# Reviewing a helical minibinder for a copper amine oxidase N-terminal domain

This site asks a small helical protein to cover valines, a leucine and a tryptophan while also meeting acidic side chains and exposed backbone polar groups nearby. Burying nonpolar surface is generally favorable, but polar groups that lose their water need new partners. The target is a copper amine oxidase N-terminal domain-containing protein from Sinanaerobacter chloroacetimidivorans. All structures and outcomes here are computed, and none is measured.

Target sequence: MTDVIAQSSEIKVKYNGTYLTFDQPPVNQDGSVLVPMKVIFEAIGAALTWDPAEKKVTAILGDKTIVLVIGNQTATVNGVPQTLSVPAKLINSRTMVPVRFVSESLDADVSWDQTTKTVIIKN

Starting binder: QNKMERDQSAYAELFVMYAQLMRGKRRGNKKKLREIKKMMEEFLEEYPDNEEARKEVEEMMKML

In silico complex, binder last:
């Protein structure tokens, strides 16, 4: 019984009617709320690549190129530096970034369904 | 355990409010911004003892 509860994420993501897995839930660390970047950005159509040598994530979203390096508090959007509230970090092998940064990068209808605990994303 | 799940829900709701706020500001939708302010107030009533969430809502309110 306990194993079933511990294994599932209670927070779901639904993109244009399709459920996605939110297998690393949002957390607070160092006074900032961190969210998983990959599940959110891929849901809205970004192409993500990972460079393990530099610990670098590159996300292509429409005409935006977003670059983050794990442990670095500076991200870039189309080469323009942007300071994160805390450095991007890996939690359970997922790139976690401040919620403000992700929210500033989105251009999609986003809503919350309290009953199903689902983030609903439409574009 | 239940506190962890409630905190996770609170942070997911913060993401949604931030996303709506940014979109509402980009589009100049003042009615939507007033609706988001009410969502923030209701959020604080739902999660009264989450200091991290209160801090994030205070930052969002500065952006209104």

The binder's first helix supplies most of the contacts. Its Phe15 sits among target Ile40, Val99, Val102, Leu106 and Val119, while its Arg23, Arg26 and Arg27 face target Asp107. Substitutions are always in the binder, and each mutant is compared with the template, the best design up to that point.

## Helix 1 and the Asp107 loop

Tyr18Trp + Met22Asp + Arg23Asn underperforms the template by a wide margin in silico. Binder residues 18 and 22 both lose contact with target Ser103, and Asp22 brings a carboxylate beside target Glu104. The short, neutral Asn23 cannot replace arginine's salt bridge to target Asp107, and binder Arg26 loses its bridge too. Poorer coverage and poorer charge pairing probably both contribute.

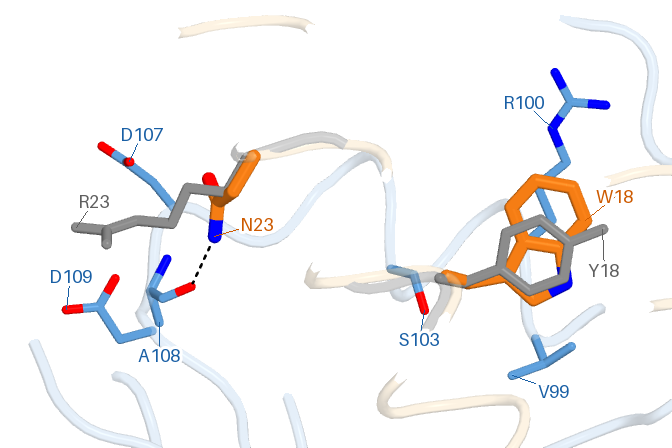
Tyr18Trp and Arg23Asn near target Val99, Arg100, Ser103 and Asp107, with old side chains gray, new ones orange and target residues blue. In every panel, a dashed line is a polar contact in that particular model; the text counts only contacts that most of the models share.

Gln20Arg + Glu56Ala ranks about level with the template, which stays. Arg20 still lies against target Val110 but lacks glutamine's hydrogen bond to its backbone. On helix 3, Ala56 gives up glutamate's backbone hydrogen bond and contact with target Val33. These bonds appear dispensable, unless the substitutions offset each other.

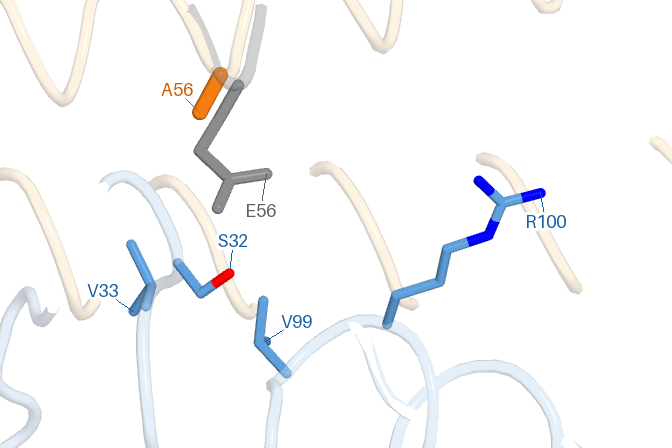
Glu56Ala with target Ser32, Val33, Val99 and Arg100.

Ser9Ile + Leu14Ile ranks far lower. Both original helix 1 residues are marginal to the interface, Ser9 near target Ile11, Trp112 and Lys117, and Leu14 near target Val33. The mutant cannot be placed reliably on the target, and such faint starting contacts do not explain why.

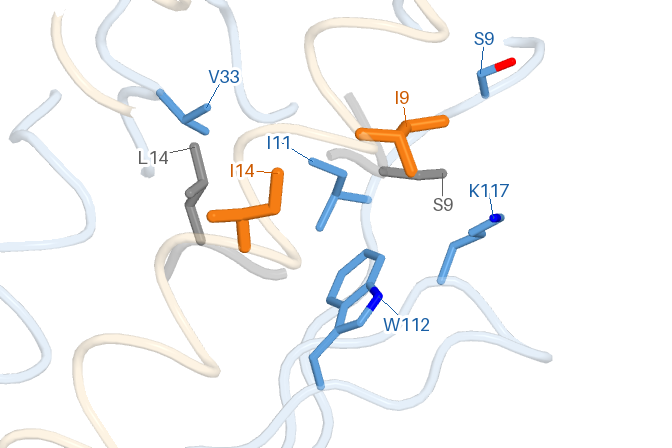
Ser9Ile and Leu14Ile near target Ile11, Val33, Trp112 and Lys117.

Arg26Ile + Glu46Asp underperforms in silico. Arg26 pairs with target Asp107 and donates a hydrogen bond to the backbone of target Leu106, neither of which isoleucine's side chain can do. On helix 2, the shorter Asp46 loses glutamate's hydrogen bond to target Gln114. Binder Arg23 gains a bond to the target Ala108 backbone, apparently too little compensation.

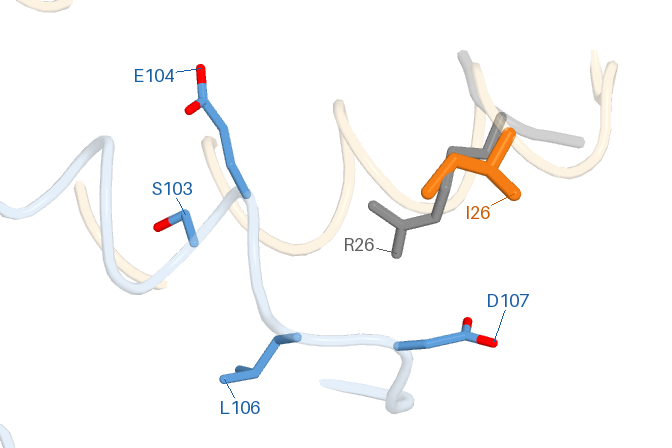
Arg26Ile with target Ser103, Glu104, Leu106 and Asp107.

With Glu13Ala + Val16Phe, the design ranks much lower, and its position on the target becomes uncertain. In the template, binder Glu13 hydrogen-bonds to target Trp112, and Val16 nestles against target Val110, Ser111, Trp112 and Val119. A phenyl ring may be too large for that space, though the effect of trimming Glu13 cannot be separated.

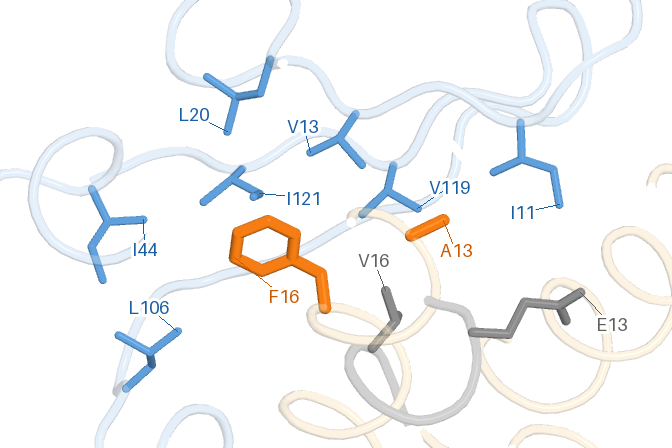
Val16Phe and Glu13Ala, shown with target residues including Ile11, Leu106, Val119 and Ile121.

## The Arg100–Glu104 helix and the rim

Met22Phe + Glu52His outperforms the template in silico. Phe22 keeps methionine's contacts with target Ser103 and Glu104 and extends to Arg100, plausibly because a flat ring covers this helical surface well. On helix 3, His52 adds a hydrogen bond to target Asn28, so the credit cannot be assigned to either alone. Binder Glu13 and Glu46 lose their hydrogen bonds to the target, yet the mutant becomes the new template.

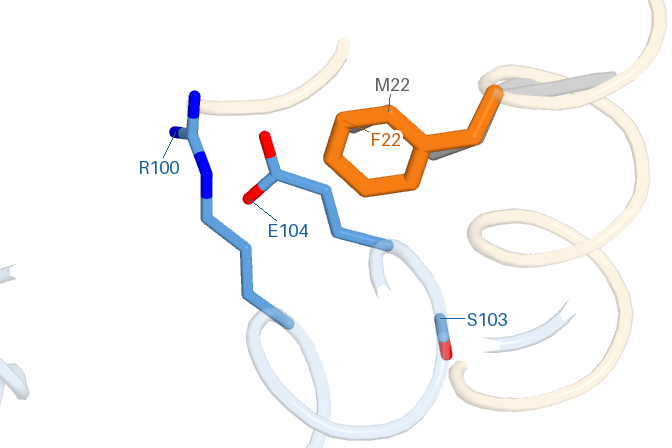
Met22Phe with target Arg100, Ser103 and Glu104.

Arg23Gly + Glu56Ile falls far lower in the ranking. Glycine removes the salt bridges to target Asp107 and Asp109 and may loosen helix 1: binder Phe15, Tyr18 and Phe22 all lose contact with target Ser103. Ile56 gives up the backbone bond to target Val33. Since losing that bond was tolerated earlier, position 23 is the likelier cause.

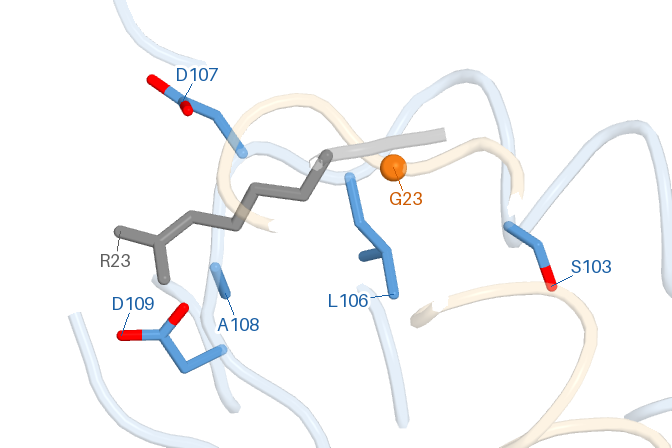
Arg23Gly with target Ser103, Leu106, Asp107, Ala108 and Asp109.

Gln8Phe + Met63Tyr ranks lower than the template. Near the start of helix 1, Phe8 retains the contact with target Pro25 and adds Ile11. At the end of helix 3, Tyr63 hydrogen-bonds to target Arg100, which methionine only grazes. These apparent gains leave the decline unexplained.

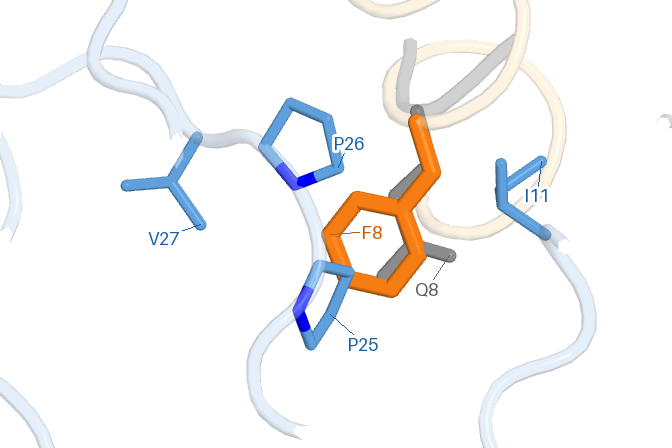
Gln8Phe with target Ile11, Pro25, Pro26 and Val27.

## The Pro25–Val33 stretch and the central face

Tyr11Met + Leu14Ile + Ala53Leu ranks higher, and all three substitutions enter the template. Met11 covers the same target residues as tyrosine, Pro26, Val27, Asn28 and Val33, perhaps fitting them more easily with its flexible chain. Ile14 remains peripheral. On helix 3, Leu53 reaches target Asn28 as binder His52 lets go of it, and binder Met63 settles against target Arg100. Leu14Ile is tolerable in this setting, which casts suspicion on Ser9Ile in the earlier pair.

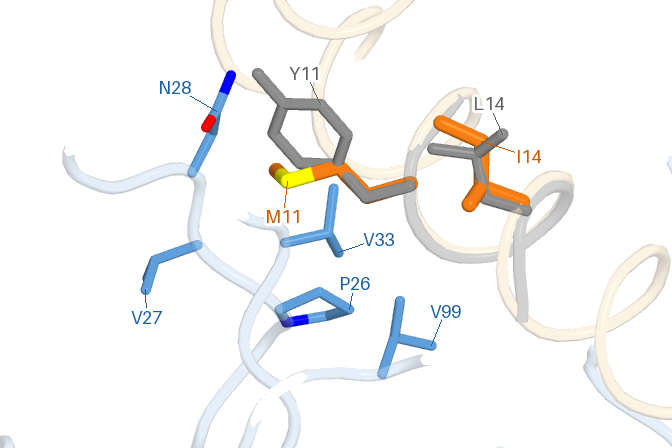
Tyr11Met and Leu14Ile with target Pro26, Val27, Asn28, Val33 and Val99.

Gln8Tyr + Tyr18Ser + Phe22Gln underperforms heavily in silico. Tyr8 stays against target Ile11 and Pro25 but lacks the hydrogen bond that Gln8 now makes to the target Glu10 backbone. Ser18 bonds to target Ser103 while abandoning Val99 and Arg100, and Gln22 also leaves Arg100. A small polar contact seems a poor exchange for aromatic coverage of this helix.

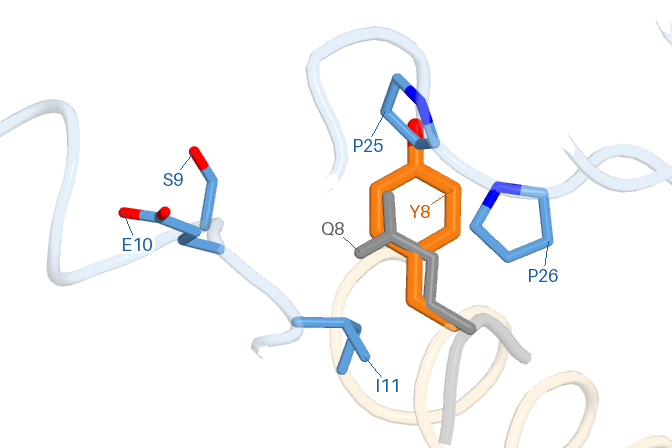
Gln8Tyr with target Ser9, Glu10, Ile11, Pro25 and Pro26.

Phe22Tyr + Arg23Phe also ranks far lower. Tyr22 preserves the ring's contacts and adds a hydrogen bond to target Arg100. Phe23 still rests on target Ala108 and Asp109 but has no charge to offer Asp107. The missing salt bridge is the more evident cost, although a penalty from the new hydroxyl remains possible.

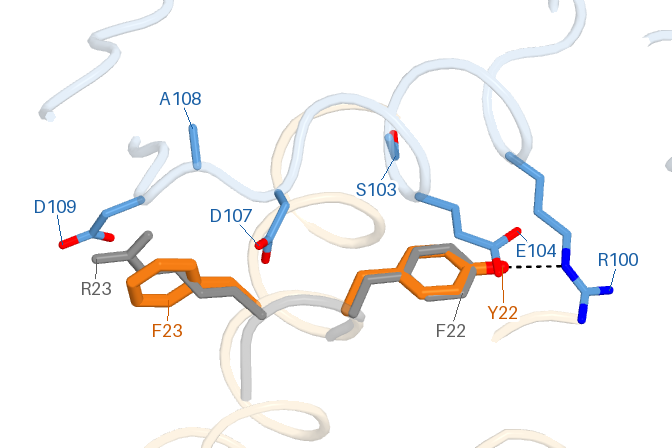
Phe22Tyr and Arg23Phe with target Arg100, Ser103, Glu104 and Asp107 to Asp109.

Tyr18His + Phe22Val + Arg23Lys lands much lower than the template. The smaller His18 loses target Val99, and Val22 loses target Arg100. Lys23 keeps a positive charge but pairs with target Asp109 instead of Asp107, and binder Arg26 loses its Asp107 bridge as well. Conserving charge may not conserve the geometry provided by arginine's broad guanidinium group.

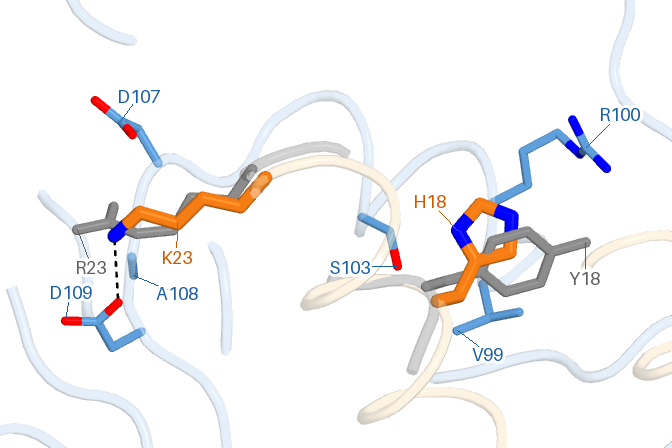
Arg23Lys and Tyr18His with target Val99, Arg100, Ser103 and Asp107 to Asp109.

For Gln8Asn + Met11Tyr, the result is a far lower rank. Asn8, one methylene shorter, loses both target Pro25 and the bond to the target Glu10 backbone. The restored Tyr11 misses target Asn28, as does binder Leu53, while binder His52 returns to it. This fits a preference for Gln8 and Met11 without isolating either.

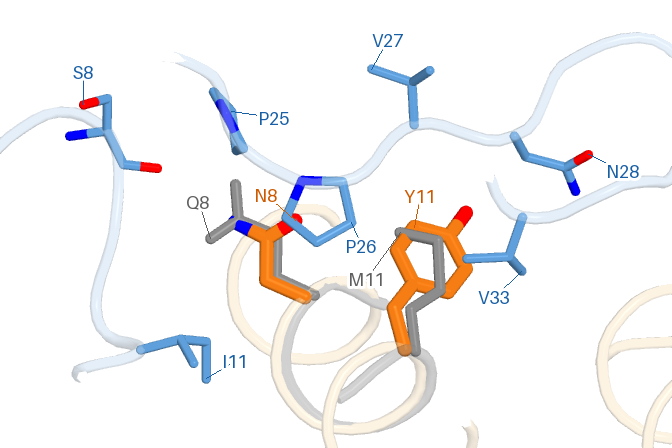
Met11Tyr and Gln8Asn with target Ile11, Pro25 to Asn28, and Val33.

## The Trp112 strand and the flanking contacts

Glu13Lys + His52Glu outperforms the template in silico and replaces it. Lys13 keeps the contact with target Trp112 and adds a hydrogen bond to Gln114, a suitable job for a long aliphatic chain with a polar tip. Glu52, the starting residue, hydrogen-bonds to target Asn28, which histidine was only brushing. Binder Glu5 also meets target Lys117. Either substitution could account for the gain.

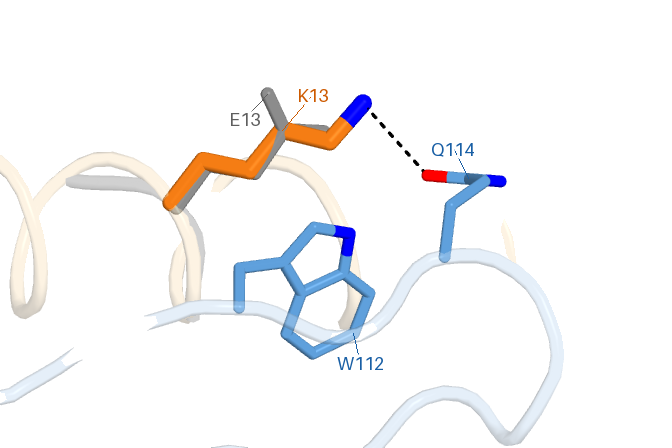
Glu13Lys with target Trp112 and Gln114.

Val16Ile + Met63Val ranks far lower. Ile16 touches the same target residues as valine, Val110, Ser111, Trp112 and Val119, while the shorter Val63 largely withdraws from target Arg100. The contacts hardly explain so large a drop. Crowding at position 16 would agree with the phenylalanine mutant, but remains an inference.

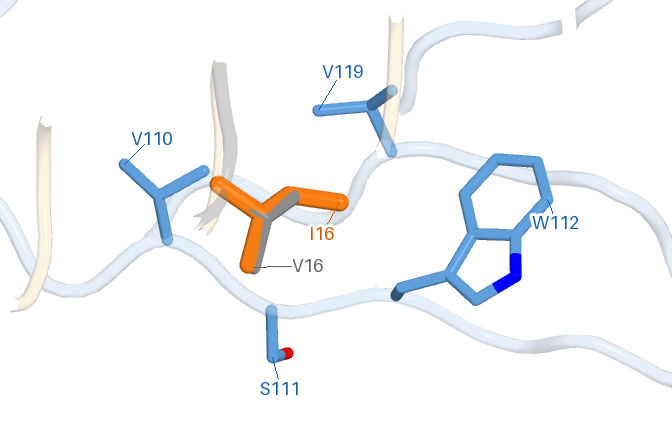
Val16Ile with target Val110, Ser111, Trp112 and Val119.

Phe22Gln + Arg23Lys + Arg26Glu underperforms the template in silico. Gln22 retains only target Glu104, and Lys23 bridges to target Asp107 but not Asp109. Glu26 reverses the charge beside this acidic loop, losing the Asp107 bridge and the bonds to the target Glu104 and Leu106 backbones. Binder Arg27 picks up target Asp109, which may soften the loss.

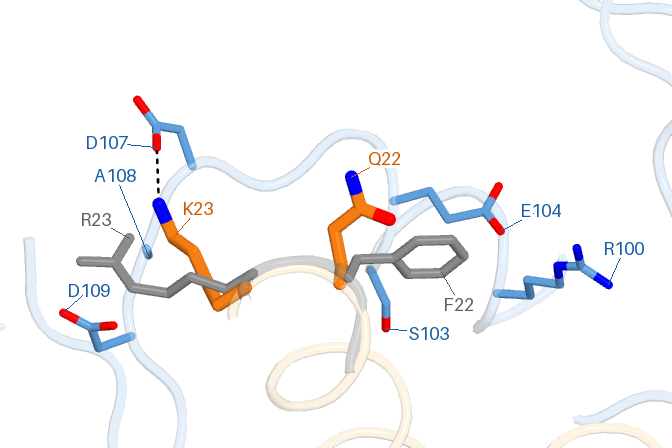
Arg23Lys and Phe22Gln with target Arg100, Ser103, Glu104 and Asp107 to Asp109.

Met11Ser + Phe22Glu + Glu52Ser ranks much lower. Ser11 hydrogen-bonds to the target Asn28 backbone but offers little nonpolar surface to Pro26, Val27 and Val33. Glu22 leaves target Arg100 and puts a negative charge near target Glu104, a likely repulsion. Ser52 keeps a hydrogen bond to target Asn28, so suspicion falls mainly on the other substitutions.

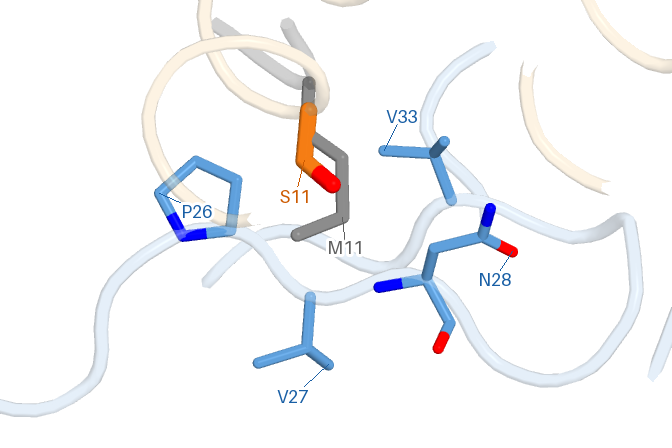
Met11Ser with target Pro26, Val27, Asn28 and Val33.

## The assembled interface

The best design is the template formed by Glu13Lys + His52Glu. It differs from the start by Tyr11Met + Glu13Lys + Leu14Ile + Met22Phe + Ala53Leu, with position 52 back at glutamate. It ranks far higher than the starting binder, and its interface is predicted with confidence.

Final binder: QNKMERDQSAMAKIFVMYAQLFRGKRRGNKKKLREIKKMMEEFLEEYPDNEELRKEVEEMMKML

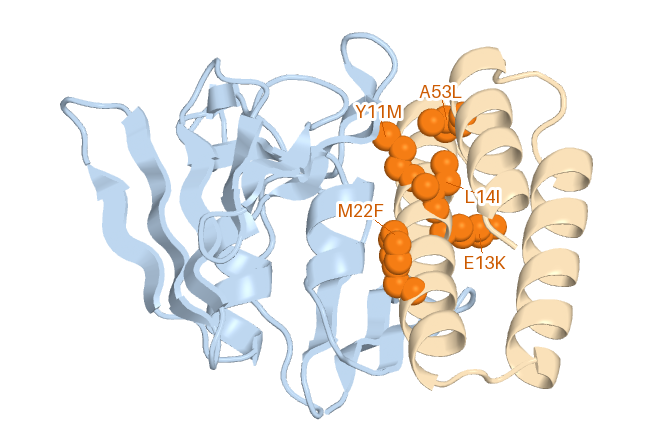
The final complex, with the target pale blue, the binder pale orange and side chains that differ from the start as orange spheres.

## What this target wants

The predictions favor a helix with a nonpolar center. Binder Phe15 lies against target Val99, Leu106 and Val119, and Ala19 against Val110, though neither is tested by substitution. Binder position 16 appears to need a compact valine beside target Trp112. Tyr18 and Phe22 supply aromatic coverage of the target's Val99–Glu104 helix, and Met11 with Leu53 suits the surface around target Asn28.

At the edges, the predictions favor long polar side chains: binder Arg23 and Arg26 for the acidic Asp107 region and its backbone, Gln8 for the target Glu10 backbone, and Lys13 for target Trp112 and Gln114. The hydrogen bonds from binder Gln20 and Glu56 seem more negotiable.

The computed rankings argue against replacing either Arg23 or Arg26, even with lysine at 23, and against acids at binder position 22, extra bulk at 16, smaller polar residues at 11 or 18, and isoleucine at 9. An added hydrogen bond does not by itself predict a better design. Because every mutant combines substitutions, these preferences are best supported where they recur, as at positions 18, 22 and 23.